User: The binder covers a patch of acylphosphatase formed by two helices and nearby loops, where aromatic side chains lie among charged ones.

The target sequence is: MISRIHLFYSGYVQGVGFRFTAERIALSLGLKGWVKNLRDGRVEVVAEGEKGLLEDFMQQIQKSFLGRYIRDVEVAWEEATGEFESFEIGF

The starting minibinder, which faces it with its first and third helices, is: QERRRRRLSEREKFEFIARLEAIGDRVMELARRGGSPRDLRRELRRFRRVAEEAESDPELAGFAEDMYESLERLLERAR

In silico complex, binder last:
């Protein structure tokens, strides 16, 4: 069974390699979805996969070099759609 | 000799990452617009030159390699 998580990261999170780090971690865990910068300065992630792997994804981001600069993360668990074939950086 | 530079401060690391990310954004914009292969190659060469400035810092070298691989994947999909 796959799950879906919808994340919004706030803090010093743009222009610091966040999108590329999130992509690398997601690919290593076999997760699918996307990451993108928002105009308001946040980074948005949508990811689908096994629930334990989605939890690992969030942990690995927090433990990375970037974690000290995350001020807040909004987390929403959603119904998975299975619509993604890869994990991509969005524009 | 360049491999013997002192390790960079947190601020210096962010500045290098920001420079690399800005070039990456230009590459992605050029690819989206159908920019010339010559302009694309020029930006990728610039990316590598900036990345070389931080080769002595393993964390930055890793970020730079990850970013370059991500750009290559994006370019493959944009064809």
């Amino acid at each position: 069974m796959i799950s879906r998580i919808h994340l919004f990261y706030s803090g010093y999170v743009q222009g610091v390699g966040f999108r590329f780090t999130a992509e690398r971690i997601a690919l290593s865990l076999g997760l699918k979805g996307w990451v993108k910068n928002l105009r308001d300065g946040r980074v948005e992630v949508v990811a689908e996969g096994e629930k334990g792997l989605l939890e690992d994804f969030m942990q690995q981001i927090q433990k990375s070099f970037l974690g000290r600069y995350i001020r807040d993360v909004e987390v929403a668990w959603e119904e998975a759609t299975g619509e993604f074939e890869s994990f991509e950086i969005g524009f | 000799q360049e491999r013997r530079r002192r390790r960079l401060s947190e601020r210096e690391k962010f500045e290098f990452i920001a420079r690399l990310e800005a070039i990456g954004d230009r590459v992605m914009e050029l690819a989206r617009r159908g920019g010339s292969p010559r302009d694309l190659r020029r930006e990728l060469r610039r990316f590598r030159r900036v990345a070389e400035e931080a080769e002595s810092d393993p964390e930055l070298a890793g970020f730079a390699e990850d970013m370059y691989e991500s750009l290559e994947r994006l370019l493959e999909r944009a064809r």

Where do the outcomes come from?

Advisor: Structures and binding changes alike are computed, not measured, and reflect how a model judges each predicted interface. Each variant carries one binder mutation and is compared with the template, the best design so far.

User: Alanine 18, in the first helix, only grazes target Gly15. How would binding shift on changing it to glutamate?

Advisor: It would probably not shift. The glutamate merely brushes target Tyr12 and Gly15, apparently finding no partner for its charge.

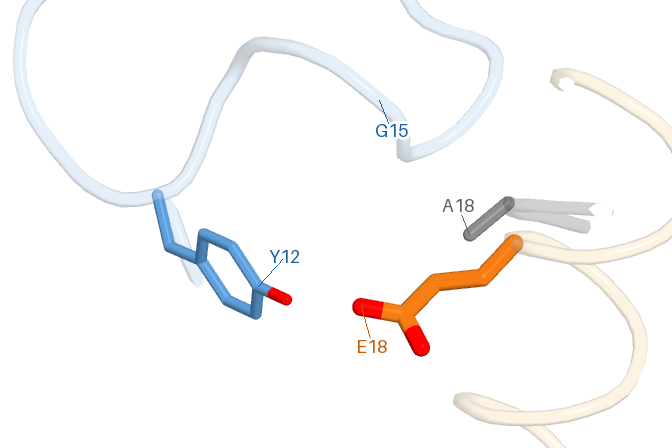
Alanine 18 to glutamate near target Tyr12 and Gly15, with the old side chain gray, the new one orange and target residues blue. The close-ups each come from a single predicted structure, whose polar contacts are dashed; some don't hold up in repeat predictions, and the text doesn't count them.

User: Aspartate 66, in the third helix, rests against target Arg24 and forms a salt bridge with it. Is aspartate 66 to glutamate an upgrade or a downgrade?

Advisor: Neither; a predicted sideways move. Both contacts survive, so the flexible arginine seems to accommodate either length of acid.

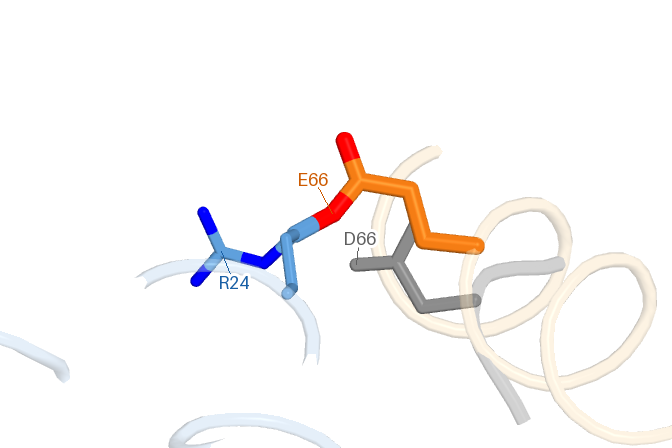
Aspartate 66 to glutamate beside target Arg24.

User: Glutamate 21, in the first helix, touches target Gly15 and Phe20, hydrogen-bonds to the backbone of Val16 and Gly17, and pairs with Arg19. Is glutamate 21 to phenylalanine an upgrade?

Advisor: No, it's a large predicted downgrade, and the model cannot place the binder reliably. A bulky, nonpolar ring can replace neither the hydrogen bonds nor the salt bridge, which probably explains it.

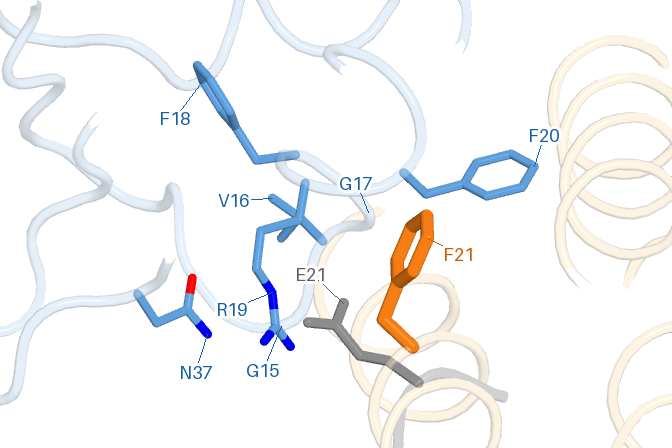
Glutamate 21 to phenylalanine by target Gly15, Val16, Gly17 and Arg19.

User: True or false: glutamate 21 to histidine, at that same loop, weakens binding.

Advisor: True, it is predicted to become much weaker, again with no dependable binding arrangement. Histidine can hydrogen-bond, but this site appears to need a negative charge.

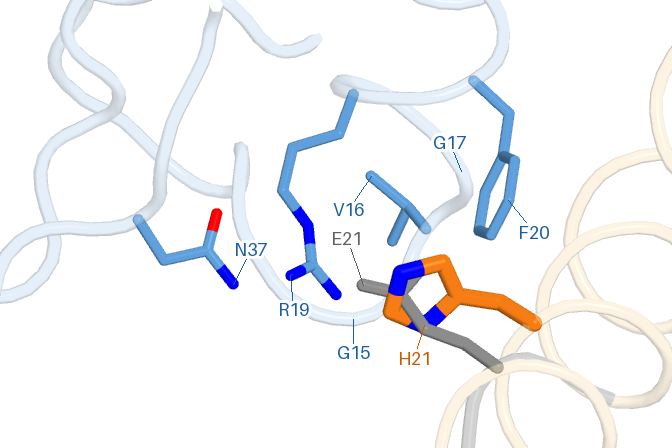
Glutamate 21 to histidine by target Gly15, Val16, Gly17 and Arg19.

User: How would binding shift with glutamate 21 to aspartate?

Advisor: It would probably strengthen, and this variant becomes the template. Aspartate keeps the backbone hydrogen bonds and the bridge to target Arg19, and now lies against Gly17 instead of Phe20. The shorter acid may fit the loop more snugly, with less flexibility to lose.

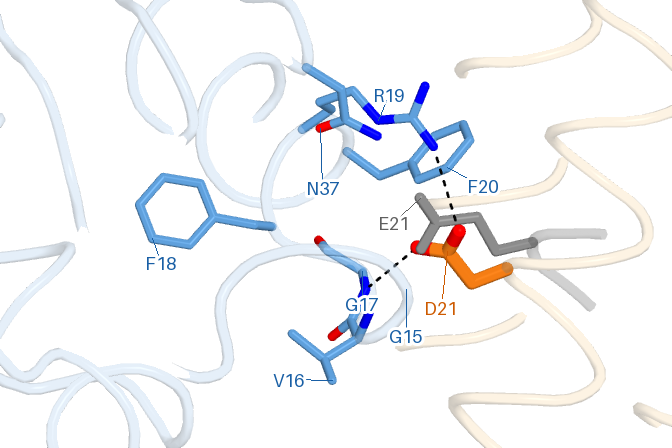
Glutamate 21 to aspartate among target Gly15, Val16, Gly17, Arg19 and Phe20.

User: In this template, arginine 77, late in the third helix, pairs with target Glu88 and hydrogen-bonds to the backbone of Ile89. Is arginine 77 to glutamate an upgrade or a downgrade?

Advisor: A predicted downgrade. The glutamate makes no lasting contact, plausibly because the reversed charge turns attraction to target Glu88 into repulsion.

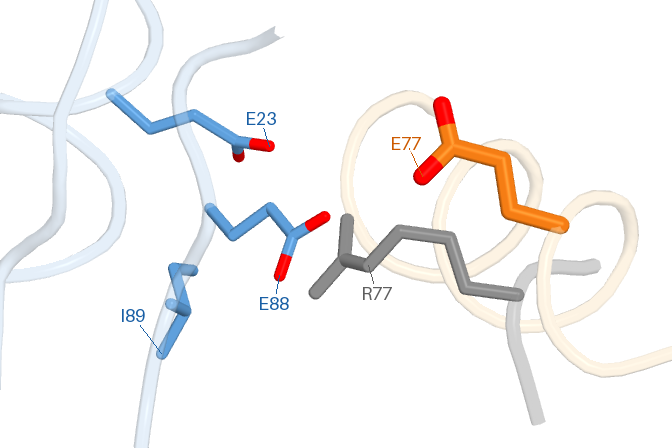
Arginine 77 to glutamate near target Glu88 and Ile89.

User: Serine 70, midway along the third helix, touches target Phe20 and hydrogen-bonds to Glu23. Is serine 70 to histidine an upgrade?

Advisor: No, it's a large downgrade in the prediction. Histidine keeps both contacts, while binder Arg77 stops resting on target Glu88. That hardly explains so large a loss, though the ring may crowd the interface.

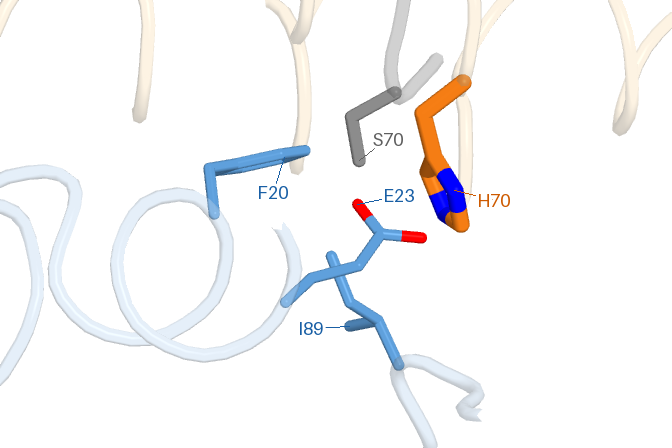
Serine 70 to histidine beside target Phe20 and Glu23.

User: Isoleucine 17, in the first helix, sits against target Val16 and Phe65. True or false: isoleucine 17 to leucine weakens binding.

Advisor: True, the modelled binding is weaker. Leucine touches the same pair, but binder Arg77 loses its distant salt bridge to target Glu88. The different branching may seat the binder differently.

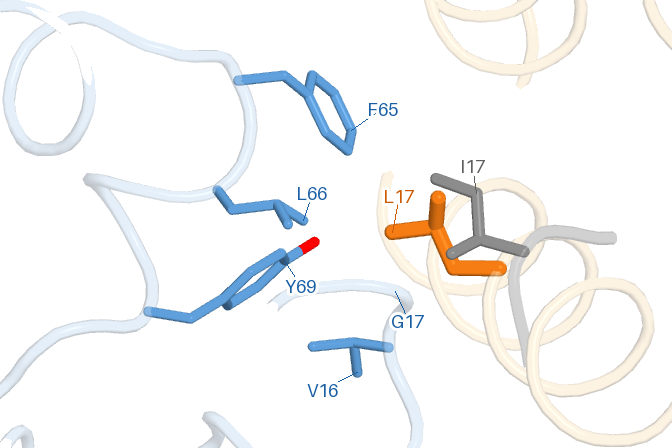
Isoleucine 17 to leucine against target Val16 and Phe65.

User: Arginine 73, in the third helix, forms a salt bridge with target Glu23. How would binding shift with arginine 73 to tyrosine?

Advisor: It would likely weaken. Tyrosine leans on target Leu27 instead, which apparently doesn't repay the lost charge pair, even with a new bridge between binder Glu59 and target Arg68.

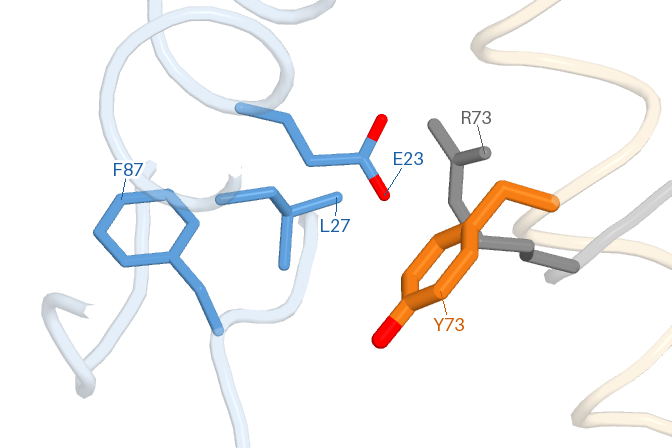
Arginine 73 to tyrosine near target Glu23 and Leu27.

User: Is isoleucine 17 to tyrosine, at that contact with target Val16 and Phe65, an upgrade or a downgrade?

Advisor: A large predicted upgrade, and it joins Asp21 in the template. The tyrosine contacts only target Phe65, but binder Glu10 and Lys13 now close in on that ring too, and binder Asp21 gains contact with target Val16. Aromatic packing probably helps settle the whole first helix.

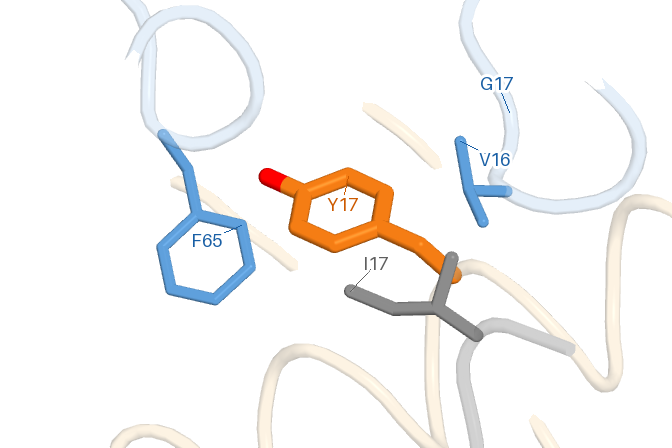
Isoleucine 17 to tyrosine beside target Val16 and Phe65.

User: Phenylalanine 63, in the third helix, now lies against target Phe20 and Arg24. Is phenylalanine 63 to histidine an upgrade?

Advisor: No, the model shows a large downgrade. Histidine leaves both partners for target Phe65, and the first helix loses some contacts. A smaller, more polar ring seems a poor filler for this space.

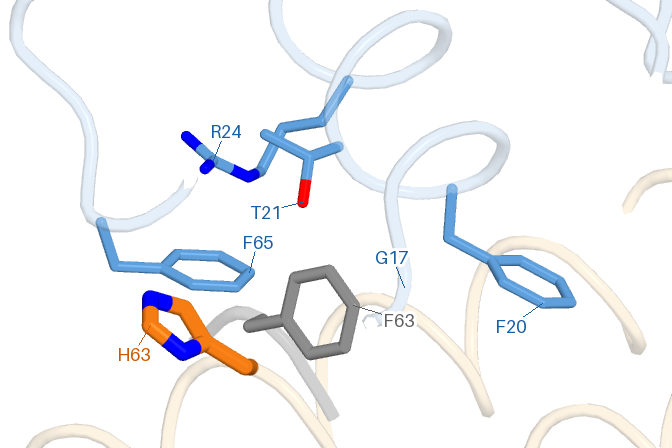
Phenylalanine 63 to histidine among target Phe20, Arg24 and Phe65.

User: Methionine 28, in the first helix, nestles against target Ile89 and Phe91. True or false: methionine 28 to leucine weakens binding.

Advisor: True, weaker binding is expected. Leucine keeps target Phe91 but trades Ile89 for Phe20. Methionine's longer, unbranched chain may reach that loop more easily.

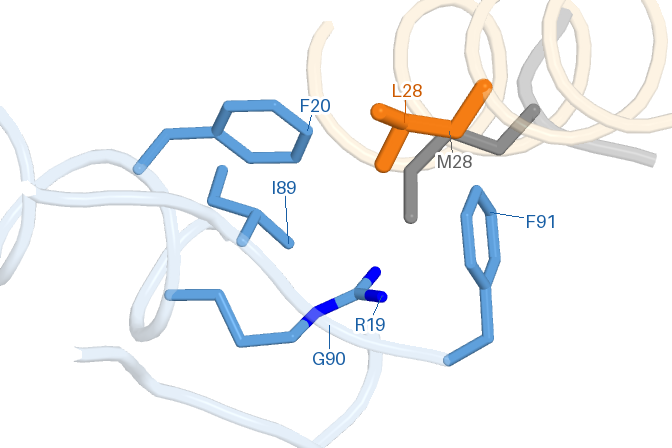
Methionine 28 to leucine near target Phe20, Ile89 and Phe91.

User: The template's tyrosine 17 rests on target Phe65. How would binding shift with tyrosine 17 to alanine?

Advisor: It would likely weaken sharply. Alanine touches target Val16 and Phe65, but binder Glu10 and Phe14 both lose Phe65, and binder Lys13 comes near the like charge of target Arg68. The ring seems to organize its neighbors.

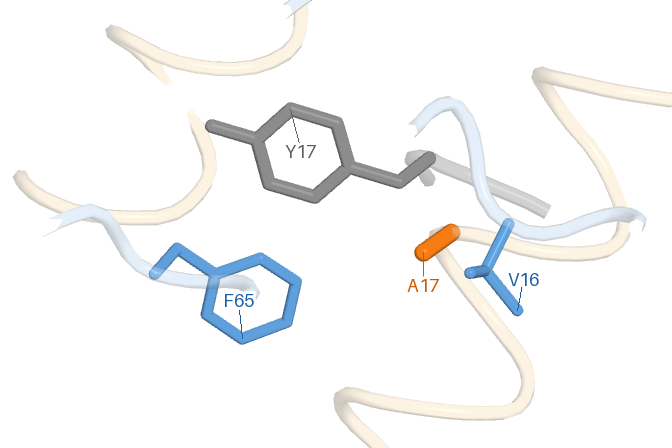
Tyrosine 17 to alanine beside target Val16 and Phe65.

User: Is tyrosine 17 to valine an upgrade or a downgrade?

Advisor: A large predicted downgrade. Valine also touches target Val16 and Phe65, and again binder Glu10 and Phe14 lose Phe65. Together with isoleucine and leucine, this suggests that hydrophobicity alone cannot replace the broad ring.

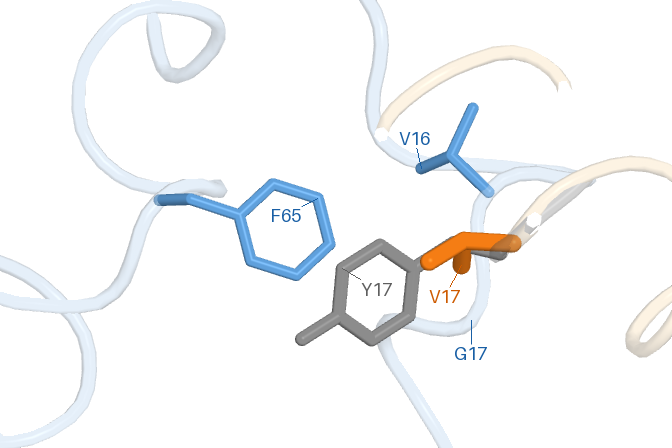
Tyrosine 17 to valine beside target Val16 and Phe65.

User: Arginine 32, late in the first helix, lies against target Phe91. Is arginine 32 to leucine an upgrade?

Advisor: No, it's computed to be a sideways move. Leucine keeps the contact, so nonpolar surface probably matters more here than charge.

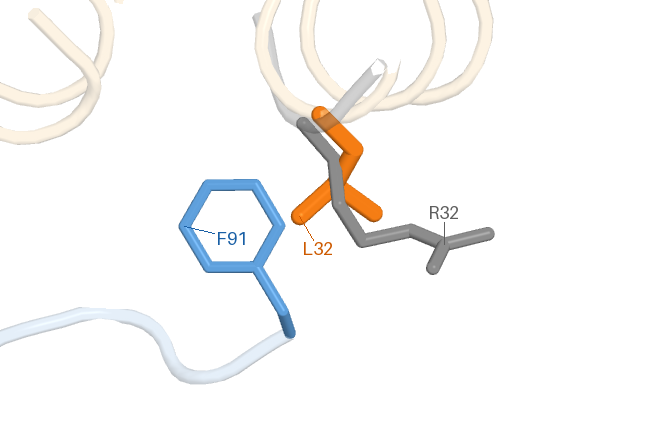
Arginine 32 to leucine against target Phe91.

User: Glutamate 10, early in the first helix, touches target Phe65, pairs with Arg68 and hydrogen-bonds to Tyr69. True or false: glutamate 10 to aspartate weakens binding.

Advisor: False; predicted binding barely shifts. Aspartate keeps target Phe65 and the salt bridge, and the lost hydrogen bond to Tyr69 appears dispensable.

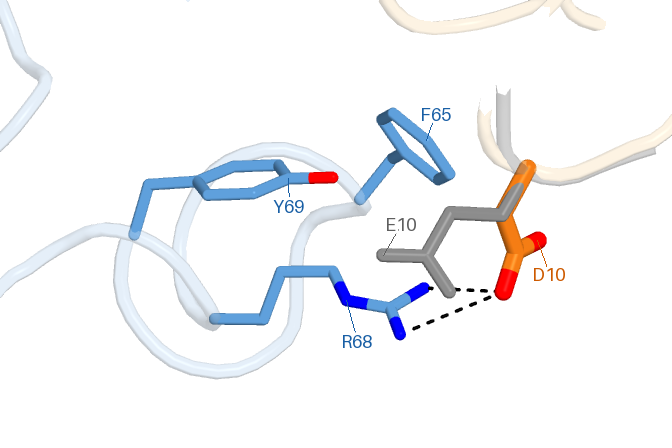
Glutamate 10 to aspartate near target Phe65, Arg68 and Tyr69.

User: Phenylalanine 14, one turn along, fits against target Val16, Phe65 and Tyr69. How would binding shift with phenylalanine 14 to glutamine?

Advisor: It would likely weaken greatly. Glutamine retains only target Tyr69, and binder Glu10 and Lys13 come away from target Phe65. A polar amide probably cannot hold this hydrophobic cluster together.

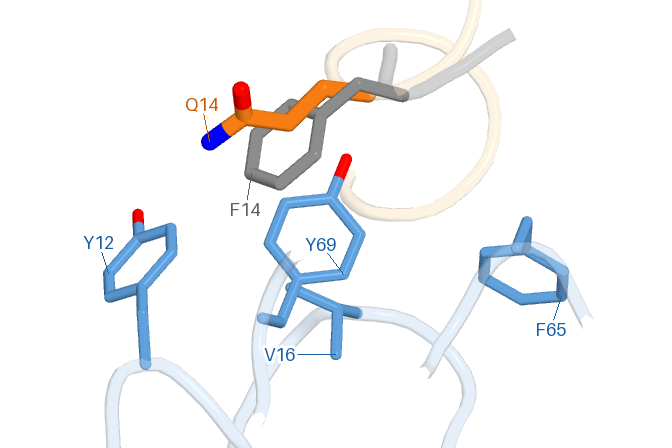
Phenylalanine 14 to glutamine among target Val16, Phe65 and Tyr69.

User: Is glutamate 10 to proline, facing target Phe65, Arg68 and Tyr69, an upgrade or a downgrade?

Advisor: Neither; the model sees a sideways move. Proline keeps only target Phe65, so even the salt bridge seems optional. Proline often disrupts helices, but may be tolerated so near the start of one.

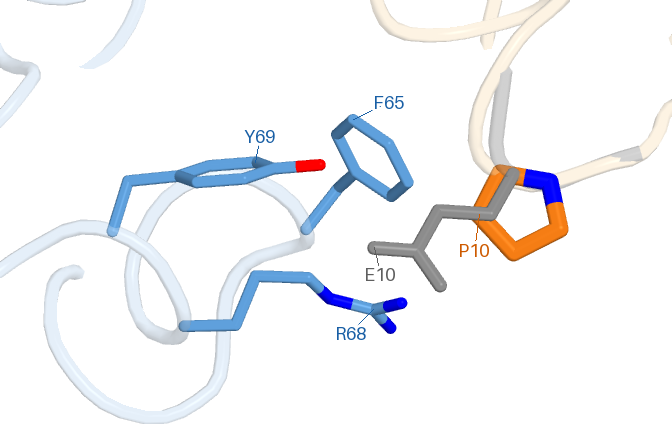
Glutamate 10 to proline near target Phe65, Arg68 and Tyr69.

User: Is glutamate 10 to leucine an upgrade?

Advisor: No, it's another predicted sideways move, so glutamate stays. Leucine touches only target Phe65, as every residue tried here manages to do. The polar contacts at this edge probably add little over those with water.

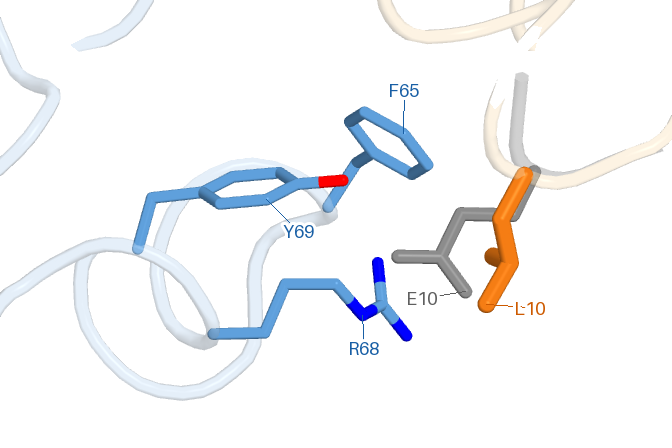
Glutamate 10 to leucine near target Phe65, Arg68 and Tyr69.

User: Which design comes out best overall?

Advisor: The one combining glutamate 21 to aspartate and isoleucine 17 to tyrosine. It is predicted to bind far better than the start, with a confidently modelled interface.

Its sequence is: QERRRRRLSEREKFEFYARLDAIGDRVMELARRGGSPRDLRRELRRFRRVAEEAESDPELAGFAEDMYESLERLLERAR

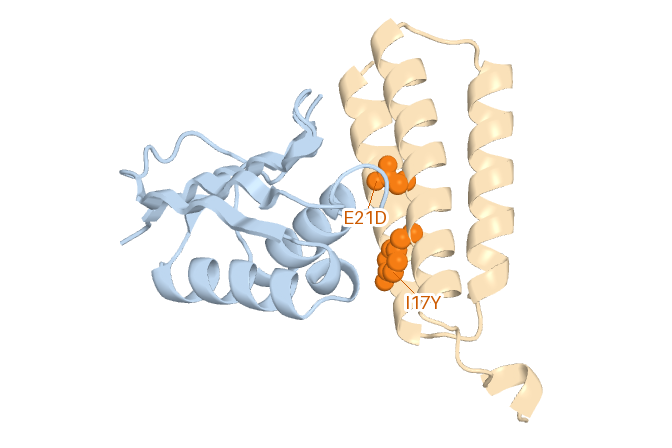
The whole final complex, with the target pale blue, the binder pale orange and the changed side chains as orange spheres.

User: What does this target want from a binder?

Advisor: The predictions favor a short acid at binder position 21, bonded to the backbone of target Val16 and Gly17 and paired with Arg19. They favor aromatic rings at binder positions 14 and 17 around target Phe65, and at 63 against target Phe20 and Arg24. The binder also does better with methionine at 28, a small serine at 70, and arginines at 73 and 77 facing target Glu23 and Glu88. Binder positions 10, 18, 32 and 66 tolerate the changes tried.

They argue against rings at binder position 21, bulk at 70, smaller aliphatic side chains at 17, polar replacements at 14 and 63, and giving up the positive charge at 73 or 77.